# A helical minibinder against a bacterial hydroxysteroid dehydrogenase

A phenylalanine on a helix of 3beta-hydroxysteroid dehydrogenase 1, from Eggerthella lenta, offered its ring to an 84-residue minibinder. Nearby lay small hydrophobic residues and several charged side chains.

Target sequence: MYDDLKGKTVVVTGSSKGLGAAMARRFGAEGMNVVANYRSDEEGARETVRAIEEAGGAAAAVQADVSKNECVDALFDAAMFSFGGVDIWVNNAGIEVASPSDRKSIEEWQRVIDVNLTGVFAGCRRAIDHFLDRKMPGVIINLSSVHEIIPWPHFADYAASKAGVGMLTKTLALEYADRGIRVNAIAPGAMNTPINAEKFADPEARAATERLIPMGYVGAPEDVAAAAAWLASDQASYVTGTTLFVDGGMTLYPGFQFGQG

Starting binder: MSKKKGLSKKEKKKEKEINKKIARSLIVFKAVIDILERRLKKLKKKADKGDDVDPKEVIKYAKLAIRLIIAILKFIEFVKKNLG

Modelled complex:
């Protein structure tokens, strides 16, 4: 528990399920006001809000497509109206669609870039403008991926977008460090989320994924939520411009783990 | 035809901007209405059980409701001016 988080307001994009819901619930458990954004899964976002409120927190569900700047502005307005401020902005909304690069249309590419990169920049920009206008400190956390640095065939758009998020994070952290604005990324590895539930129910698919993870098991969304809470807190006050890998060692070349090669 | 006959390029741009402002306002109203519904229901449950009801919380949500009403009245004026 981080006492300095109590009473602060956090926006978490893509909060209807998975990592976003877990982070939103953790921030709620820290005593924060939580704005849980969703695009299309209203029932998932309502469940996230219900879980936060049952744990004694305050929350609002807000529909917005983060790929559209006016919708990011509306999301910010809803946070201001509902809770009177924004202290922390978490860019978690993202999409991925597998398609061989030679068959991936420019429209498919552009959609992934619009959500995973443009939407992250729009969120960052809106939050920074607010922090500068109020002359206040602020925190931004960008959800990246191990594919920020690990190539991923069939996901050229996704990997490019996450590498872009990594450099965007460093750039904004450097640009605004002297204004008390910290900007960091979290790069998850393989996680037990509802989207992956069917895949990981298959023992062969689970084992194949676990072989890519030096710690030997798939992470829980709560592992990412714990990292997010720390990065948001004053206990991370000297941490800016970094990508924190929460991946069980996936980025460390698992093929060499037992002295192979 | 997808274009409305008789509207200039400037008039179409203005209509698009008005529609964006309407959509933006409705997003905010929905979020706040949902908050008020849930929180007031919770407070009513506490009162019905005879549990302590925090006066600061009652005042907080009453103030939020008043702010929402004011925002809706301004929105009605905006709609009448630009689409009426």
């Amino acid at each position: 528990m981080y006492d300095d988080l109590k009473g602060k307001t956090v926006v978490v994009t893509g909060s209807s399920k998975g990592l976003g819901a877990a982070m939103a619930r953790r921030f709620g458990a820290e005593g924060m006001n939580v704005v849980a954004n969703y695009r299309s899964d209203e029932e998932g976002a309502r469940e996230t809000v219900r879980a936060i409120e049952e744990a004694g927190g305050a929350a609002a569900a807000v529909q917005a497509d983060v790929s559209k700047n006016e919708c990011v502005d509306a999301l910010f307005d809803a946070a201001m109206f509902s809770f009177g401020g924004v202290d922390i902005w978490v860019n978690n909304a993202g999409i991925e669609v597998a398609s061989p690069s030679d068959r991936k249309s420019i429209e498919e590419w552009q959609r992934v870039i619009d959500v995973n990169l443009t939407g992250v920049f729009a969120g960052c920009r809106r939050a920074i403008d607010h922090f500068l206008d109020r002359k206040m400190p602020g925190v931004i956390i960008n959800l990246s991926s191990v594919h920020e640095i690990i190539p991923w065939p069939h996901f050229a758009d996704y990997a490019a977008s996450k590498a872009g998020v990594g450099m965007l994070t460093k750039t904004l952290a450097l640009e605004y460090a002297d204004r008390g604005i910290r900007v960091n990324a979290i790069a998850p590895g393989a996680m037990n989320t509802p989207i992956n539930a069917e895949k990981f129910a298959d023992p062969e698919a689970r084992a194949a994924t676990e072989r890519l993870i030096p710690m030997g098991y798939v992470g829980a969304p709560e592992d990412v939520a714990a990292a997010a809470a720390w990065l948001a807190s004053d206990q991370a006050s000297y941490v800016t411009g970094t990508t924190l890998f929460v991946d069980g060692g996936m980025t460390l070349y698992p093929g060499f783990q037992f002295g192979q090669g | 035809m997808s274009k409305k006959k008789g509207l200039s390029k400037k008039e179409k741009k203005k209509e698009k901007e008005i529609n964006k402002k309407i959509a933006r306002s409705l997003i905010v109203f929905k979020a706040v209405i949902d908050i008020l519904e849930r929180r007031l229901k919770k407070l009513k449950k506490k009162a019905d059980k005879g549990d302590d009801v925090d006066p600061k919380e009652v005042i907080k949500y009453a103030k939020l409701a008043i702010r929402l009403i004011i925002a809706i009245l301004k929105f009605i004026e905006f709609v009448k001016k630009n689409l009426g």

All structures and outcomes here were computed, not measured. The binder met the target through its second and third helices. Each design was built on, and compared with, the best one so far, called the reference.

## 1. Arg39 and Arg67

Binder Arg39, salt-bridged to target Glu53, became Leu. Arg67, which lay against target Phe81 and hydrogen-bonded to its backbone, became Phe. Predicted affinity was far lower. No reliable pose emerged, perhaps because neither new side chain could supply arginine's polar bonds.

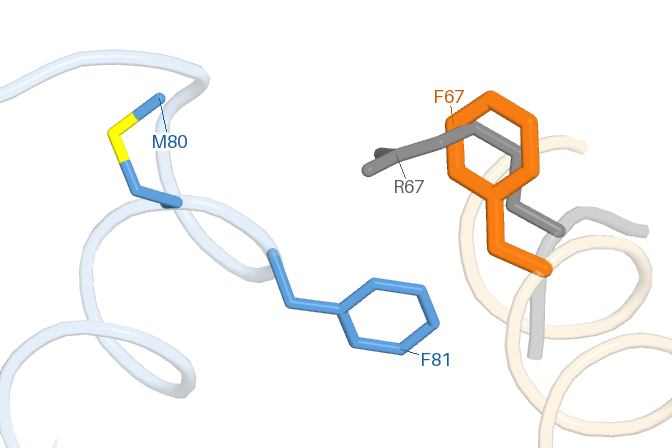
Arg67 to Phe beside target Met80 and Phe81, with the old side chain gray, the new one orange and target residues blue. Each close-up shows one of several predicted models, with close polar atoms joined by dashes; the description keeps to bonds found in a majority of the models.

## 2. Asp34

Binder Asp34, close to the like charge of target Glu42, became Glu. The modelled interaction got stronger. Glu34 remained near Glu42 but formed a salt bridge with target Arg46, probably thanks to its longer reach, and binder Lys30 gained a hydrogen bond to target Tyr38. This design became the reference.

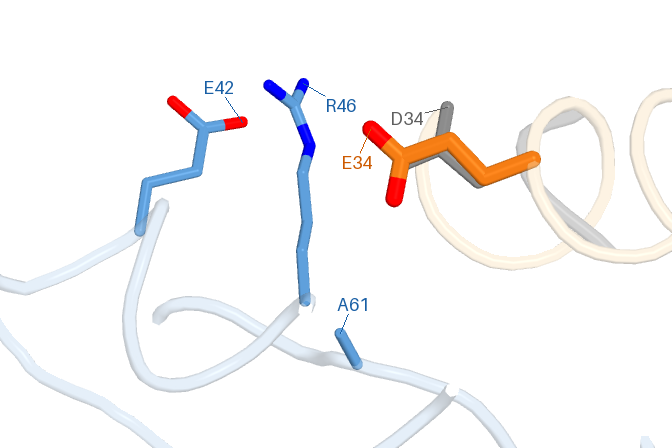
Asp34 to Glu, with target Glu42, Arg46 and Ala61.

## 3. Ala71

The replacement Ala71 to Leu enlarged a binder residue touching target Phe81. It was predicted to be strongly deleterious. Leucine still touched the ring and gained no new partner, so crowding was a plausible but unproven cause.

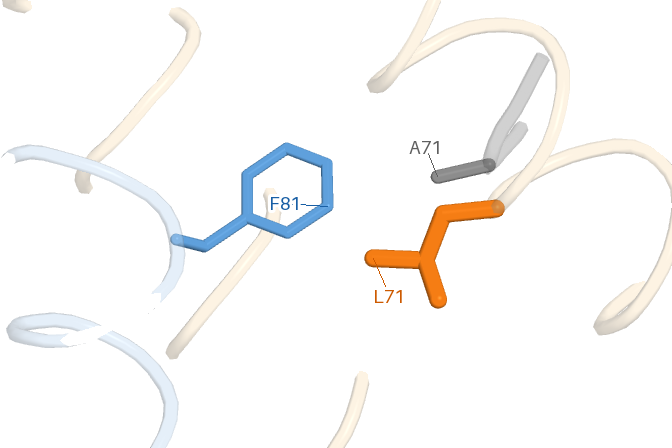
Ala71 to Leu beside target Phe81.

## 4. Val28 and Arg67

Binder Val28, resting on target Asp77, Ala78 and Phe81, became Ile, while Arg67, bonded to the Phe81 backbone, became Met. The pair came out behind in the prediction. Ile28 kept valine's partners, and Met67 touched Phe81 without the hydrogen bond. Binder Arg24, Ile27 and Leu68 also lost contacts, suggesting a shift that either replacement could have caused.

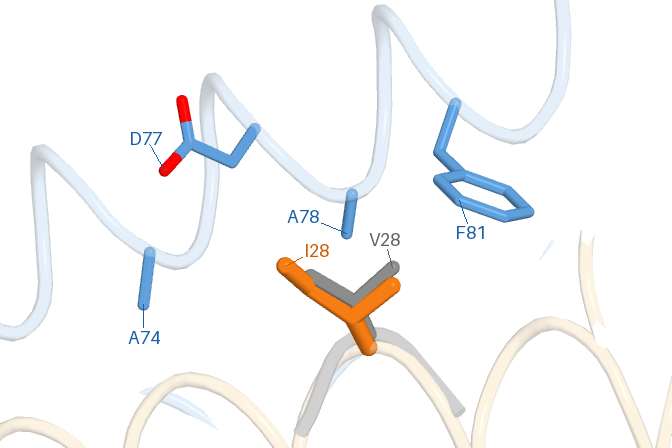
Val28 to Ile, with target Ala74, Asp77, Ala78 and Phe81.

## 5. Lys41

Binder Lys41, which had no lasting contact with the target, became Gly. Predicted affinity was essentially unchanged. The salt bridge from binder Arg39 to target Glu53 disappeared, so that bridge seemed dispensable.

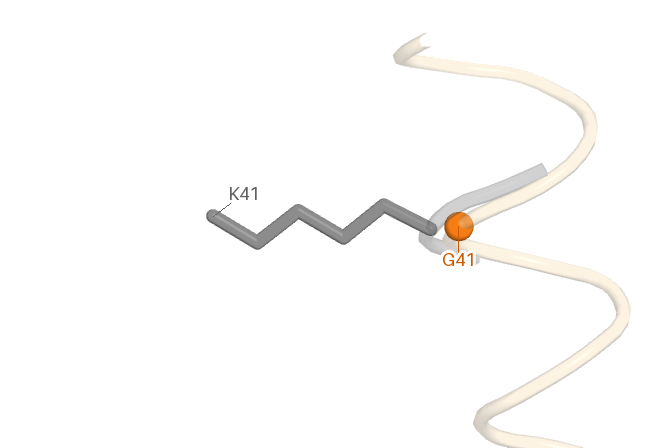
Lys41 to Gly, with no target residue near enough to draw.

## 6. Lys30, Arg39 and Ala71

Binder Lys30, bonded to target Tyr38 and Glu42, became Leu. Arg39, paired with target Glu53, became Glu, and Ala71, against target Phe81, became Lys. The modelled interaction got much weaker, and the binder's placement was uncertain. Lost polar bonds, repulsion from Glu53 and bulk beside Phe81 could each have contributed.

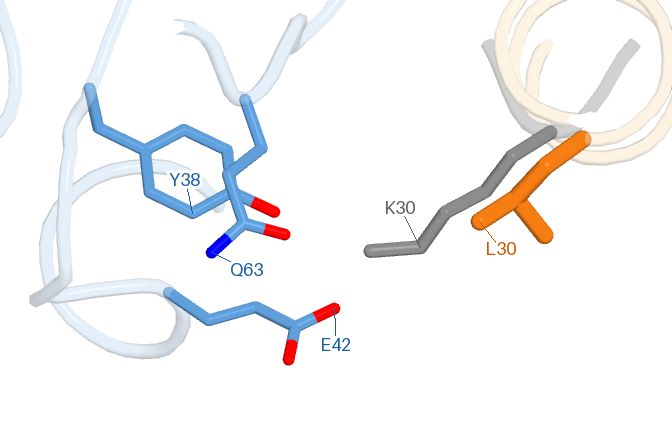
Lys30 to Leu, overlaid on the reference pose, with target Tyr38, Glu42 and Gln63.

## 7. Arg24 and Arg38

Binder Arg24, which touched target Ala74 and bridged to Asp73 and Asp77, became Tyr. Arg38, which met target Val49, Glu53 and the Ala59 backbone, became Pro. This design fell far behind in the prediction, with no dependable pose. Neither new residue could form salt bridges, and proline may also have distorted the helix.

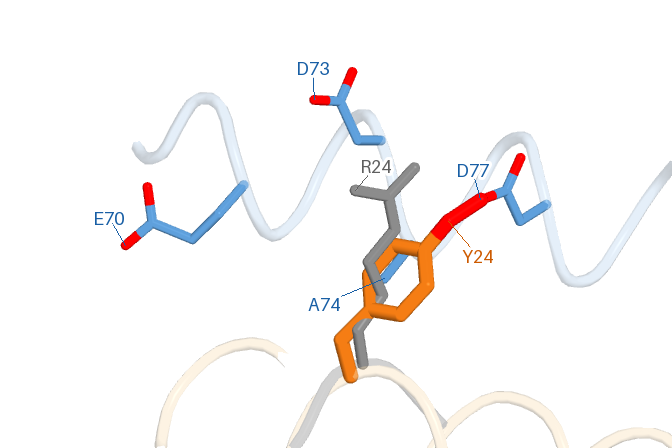
Arg24 to Tyr, with target Glu70, Asp73, Ala74 and Asp77.

## 8. Lys74

The replacement Lys74 to Glu reversed a binder charge that had no steady partner on the target. It was predicted to be neutral. Glutamate found no partner either.

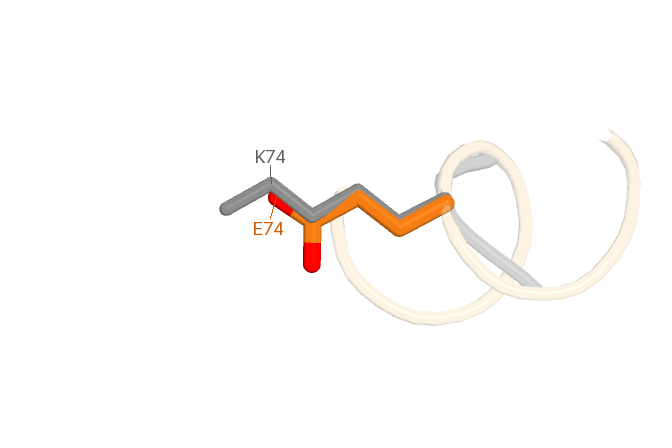
Lys74 to Glu, with no target residue in range.

## 9. Lys5, Ile33 and Ile35

Binder Lys5 and Ile33, neither in steady contact, became Glu and Tyr respectively. Ile35, lying on target Ala60 and Ser82, became Phe. Predicted affinity was higher, and all three were carried forward.

Phe35 kept isoleucine's partners and added target Ala59 and Phe83. Binder Ala31 reached target Val62, Lys30 hydrogen-bonded to target Gln63, and Val28 traded target Ala78 and Phe81 for Ala74. The broad ring spanning strand and helix was the likeliest cause, since Glu5 and Tyr33 stayed off the target, but it was never tested alone.

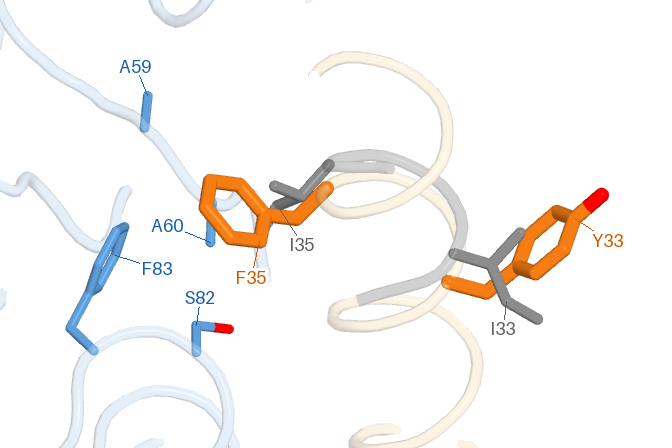
Ile35 to Phe and Ile33 to Tyr, with target Ala59, Ala60, Ser82 and Phe83.

## 10. Lys42 and Leu64

Binder Lys42, then salt-bridged to target Glu53, became Ile, and Leu64, against target Phe81, became Met. Together they were predicted to be beneficial, giving a new reference.

Ile42 packed against Glu53, as did binder Arg38, while Met64 touched both Phe81 and Ser82. Binder Arg39 met target Ala58 and hydrogen-bonded to the Gly57 backbone. Closer packing may have outweighed the lost bridge, though the credit could not be divided.

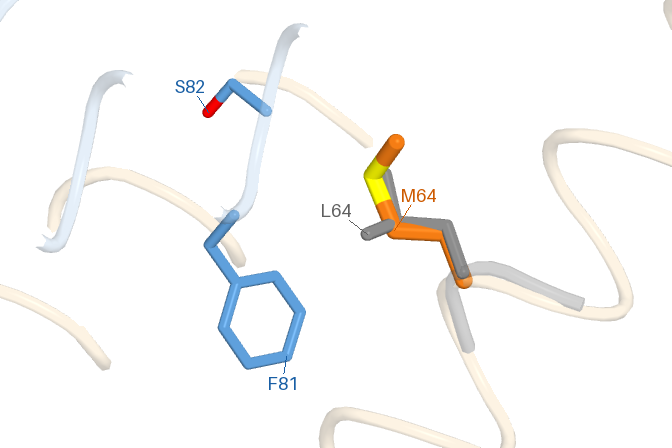
Leu64 to Met, with target Phe81 and Ser82.

## 11. Ile69 and Phe78

Binder Ile69 became Thr and Phe78 became Trp, both at positions without steady target contact. The modelled interaction held about level. Neither new side chain engaged the target.

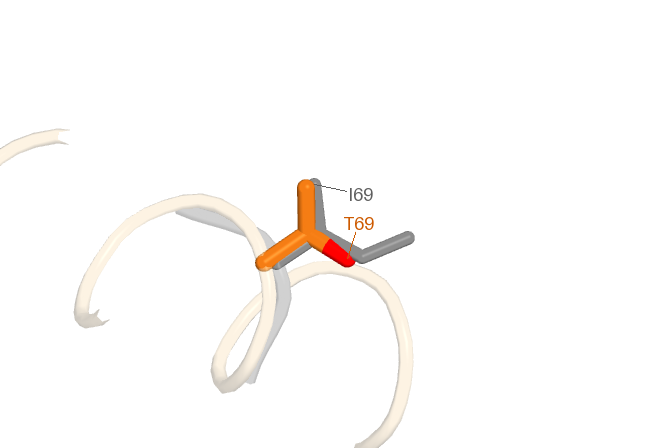
Ile69 to Thr, with no target residue close enough to show.

## 12. Glu15, Ser25 and Phe29

The replacements Glu15 to Tyr, Ser25 to Asn and Phe29 to Ile altered binder residues that made no regular contact. Predicted affinity stayed much the same. All three remained uninvolved, despite sharing a helix with much of the interface.

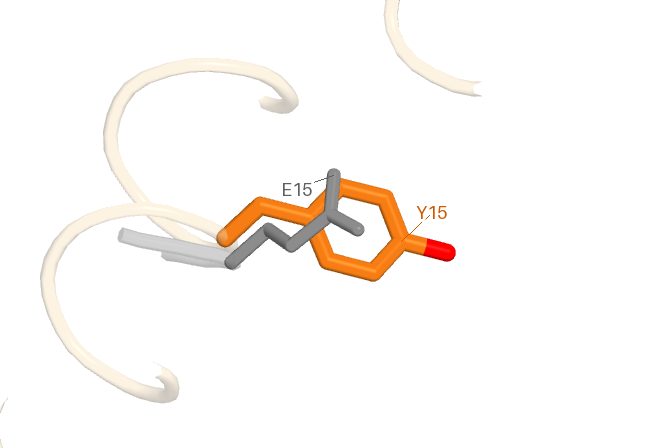
Glu15 to Tyr, with no target residue within drawing distance.

## 13. Lys41, Asp48 and Phe78

Binder Lys41 became Gly, Asp48 became Lys and Phe78 became Trp; none had held a contact with the target. The design came out roughly even in the prediction, and the new residues likewise lay outside the interface.

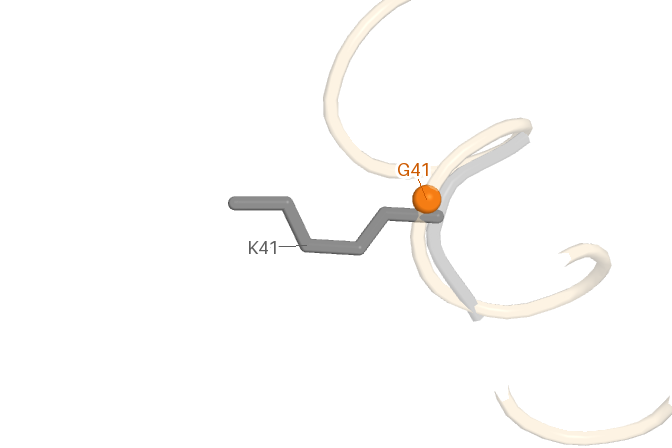
Lys41 to Gly, again without a target residue near enough to draw.

## 14. Val28 and Arg67

Binder Val28, now on target Ala74 and Asp77, became Trp, and Arg67, still bonded to the target Phe81 backbone, became Met. The modelled interaction got weaker. Trp28 touched target Asp77, Ala78 and Phe81, while binder Arg39 left target Ala58. As in design 4, Met67 lacked the hydrogen bond, a possible common cause, although both designs also enlarged residue 28.

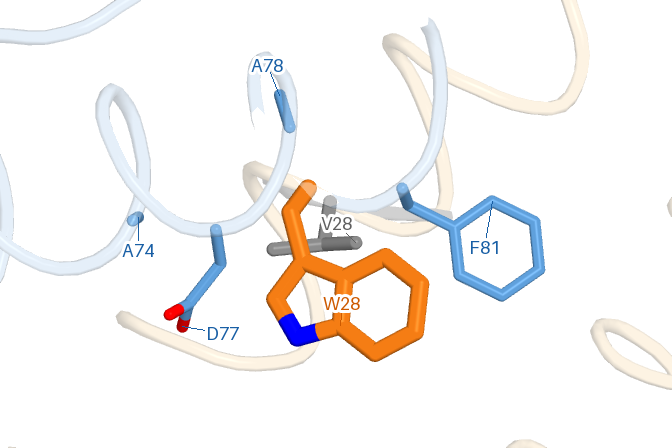
Val28 to Trp, with target Ala74, Asp77, Ala78 and Phe81.

## 15. Arg24 and Arg38

Binder Arg24, bridging target Asp73 and Asp77, became Tyr, and Arg38, on target Val49 and Glu53, became Glu. Predicted affinity was much lower. Tyr24 covered the same patch and hydrogen-bonded to Asp77, but Glu38 placed like charge beside Glu53, and binder Lys30 and Arg39 lost hydrogen bonds. As in design 7, removing positive charge from an acidic surface was a likely cause.

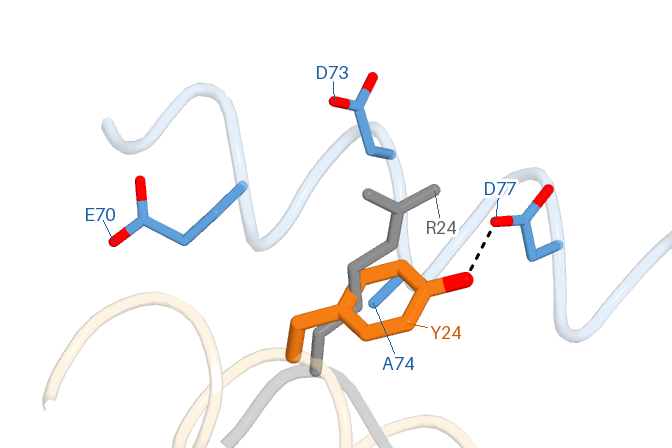
Arg24 to Tyr among target Glu70, Asp73, Ala74 and Asp77.

## What the target favored

Design 10 was the best overall, with a confidently modelled interface and far higher predicted affinity than the start. It carried Glu5, Tyr33, Glu34, Phe35, Ile42 and Met64.

Final binder: MSKKEGLSKKEKKKEKEINKKIARSLIVFKAVYEFLERRLKILKKKADKGDDVDPKEVIKYAKMAIRLIIAILKFIEFVKKNLG

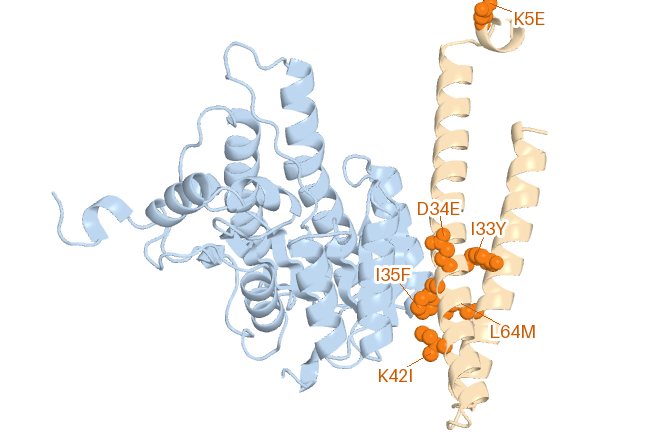
The final complex, with the target pale blue, the binder pale orange and side chains differing from the start as orange spheres.

The predictions favored complementary charges: binder Arg24 at target Asp73 and Asp77, Arg38 at target Glu53, Lys30 at target Glu42, and Glu34 reaching target Arg46. Between these, they favored an aromatic ring at binder position 35. Target Phe81 was best served by binder Val32, Met64, Leu68 and Arg67 with its backbone hydrogen bond, while Ile42 and Arg39 covered the edge near target Glu53 and Gly57. Only Glu34 was shown to help in isolation.

The predictions argued against bulk at binder position 71 and, from combined replacements only, against enlarging Val28 or giving up Lys30 or the interface arginines. Replacements confined to positions outside the interface made little difference.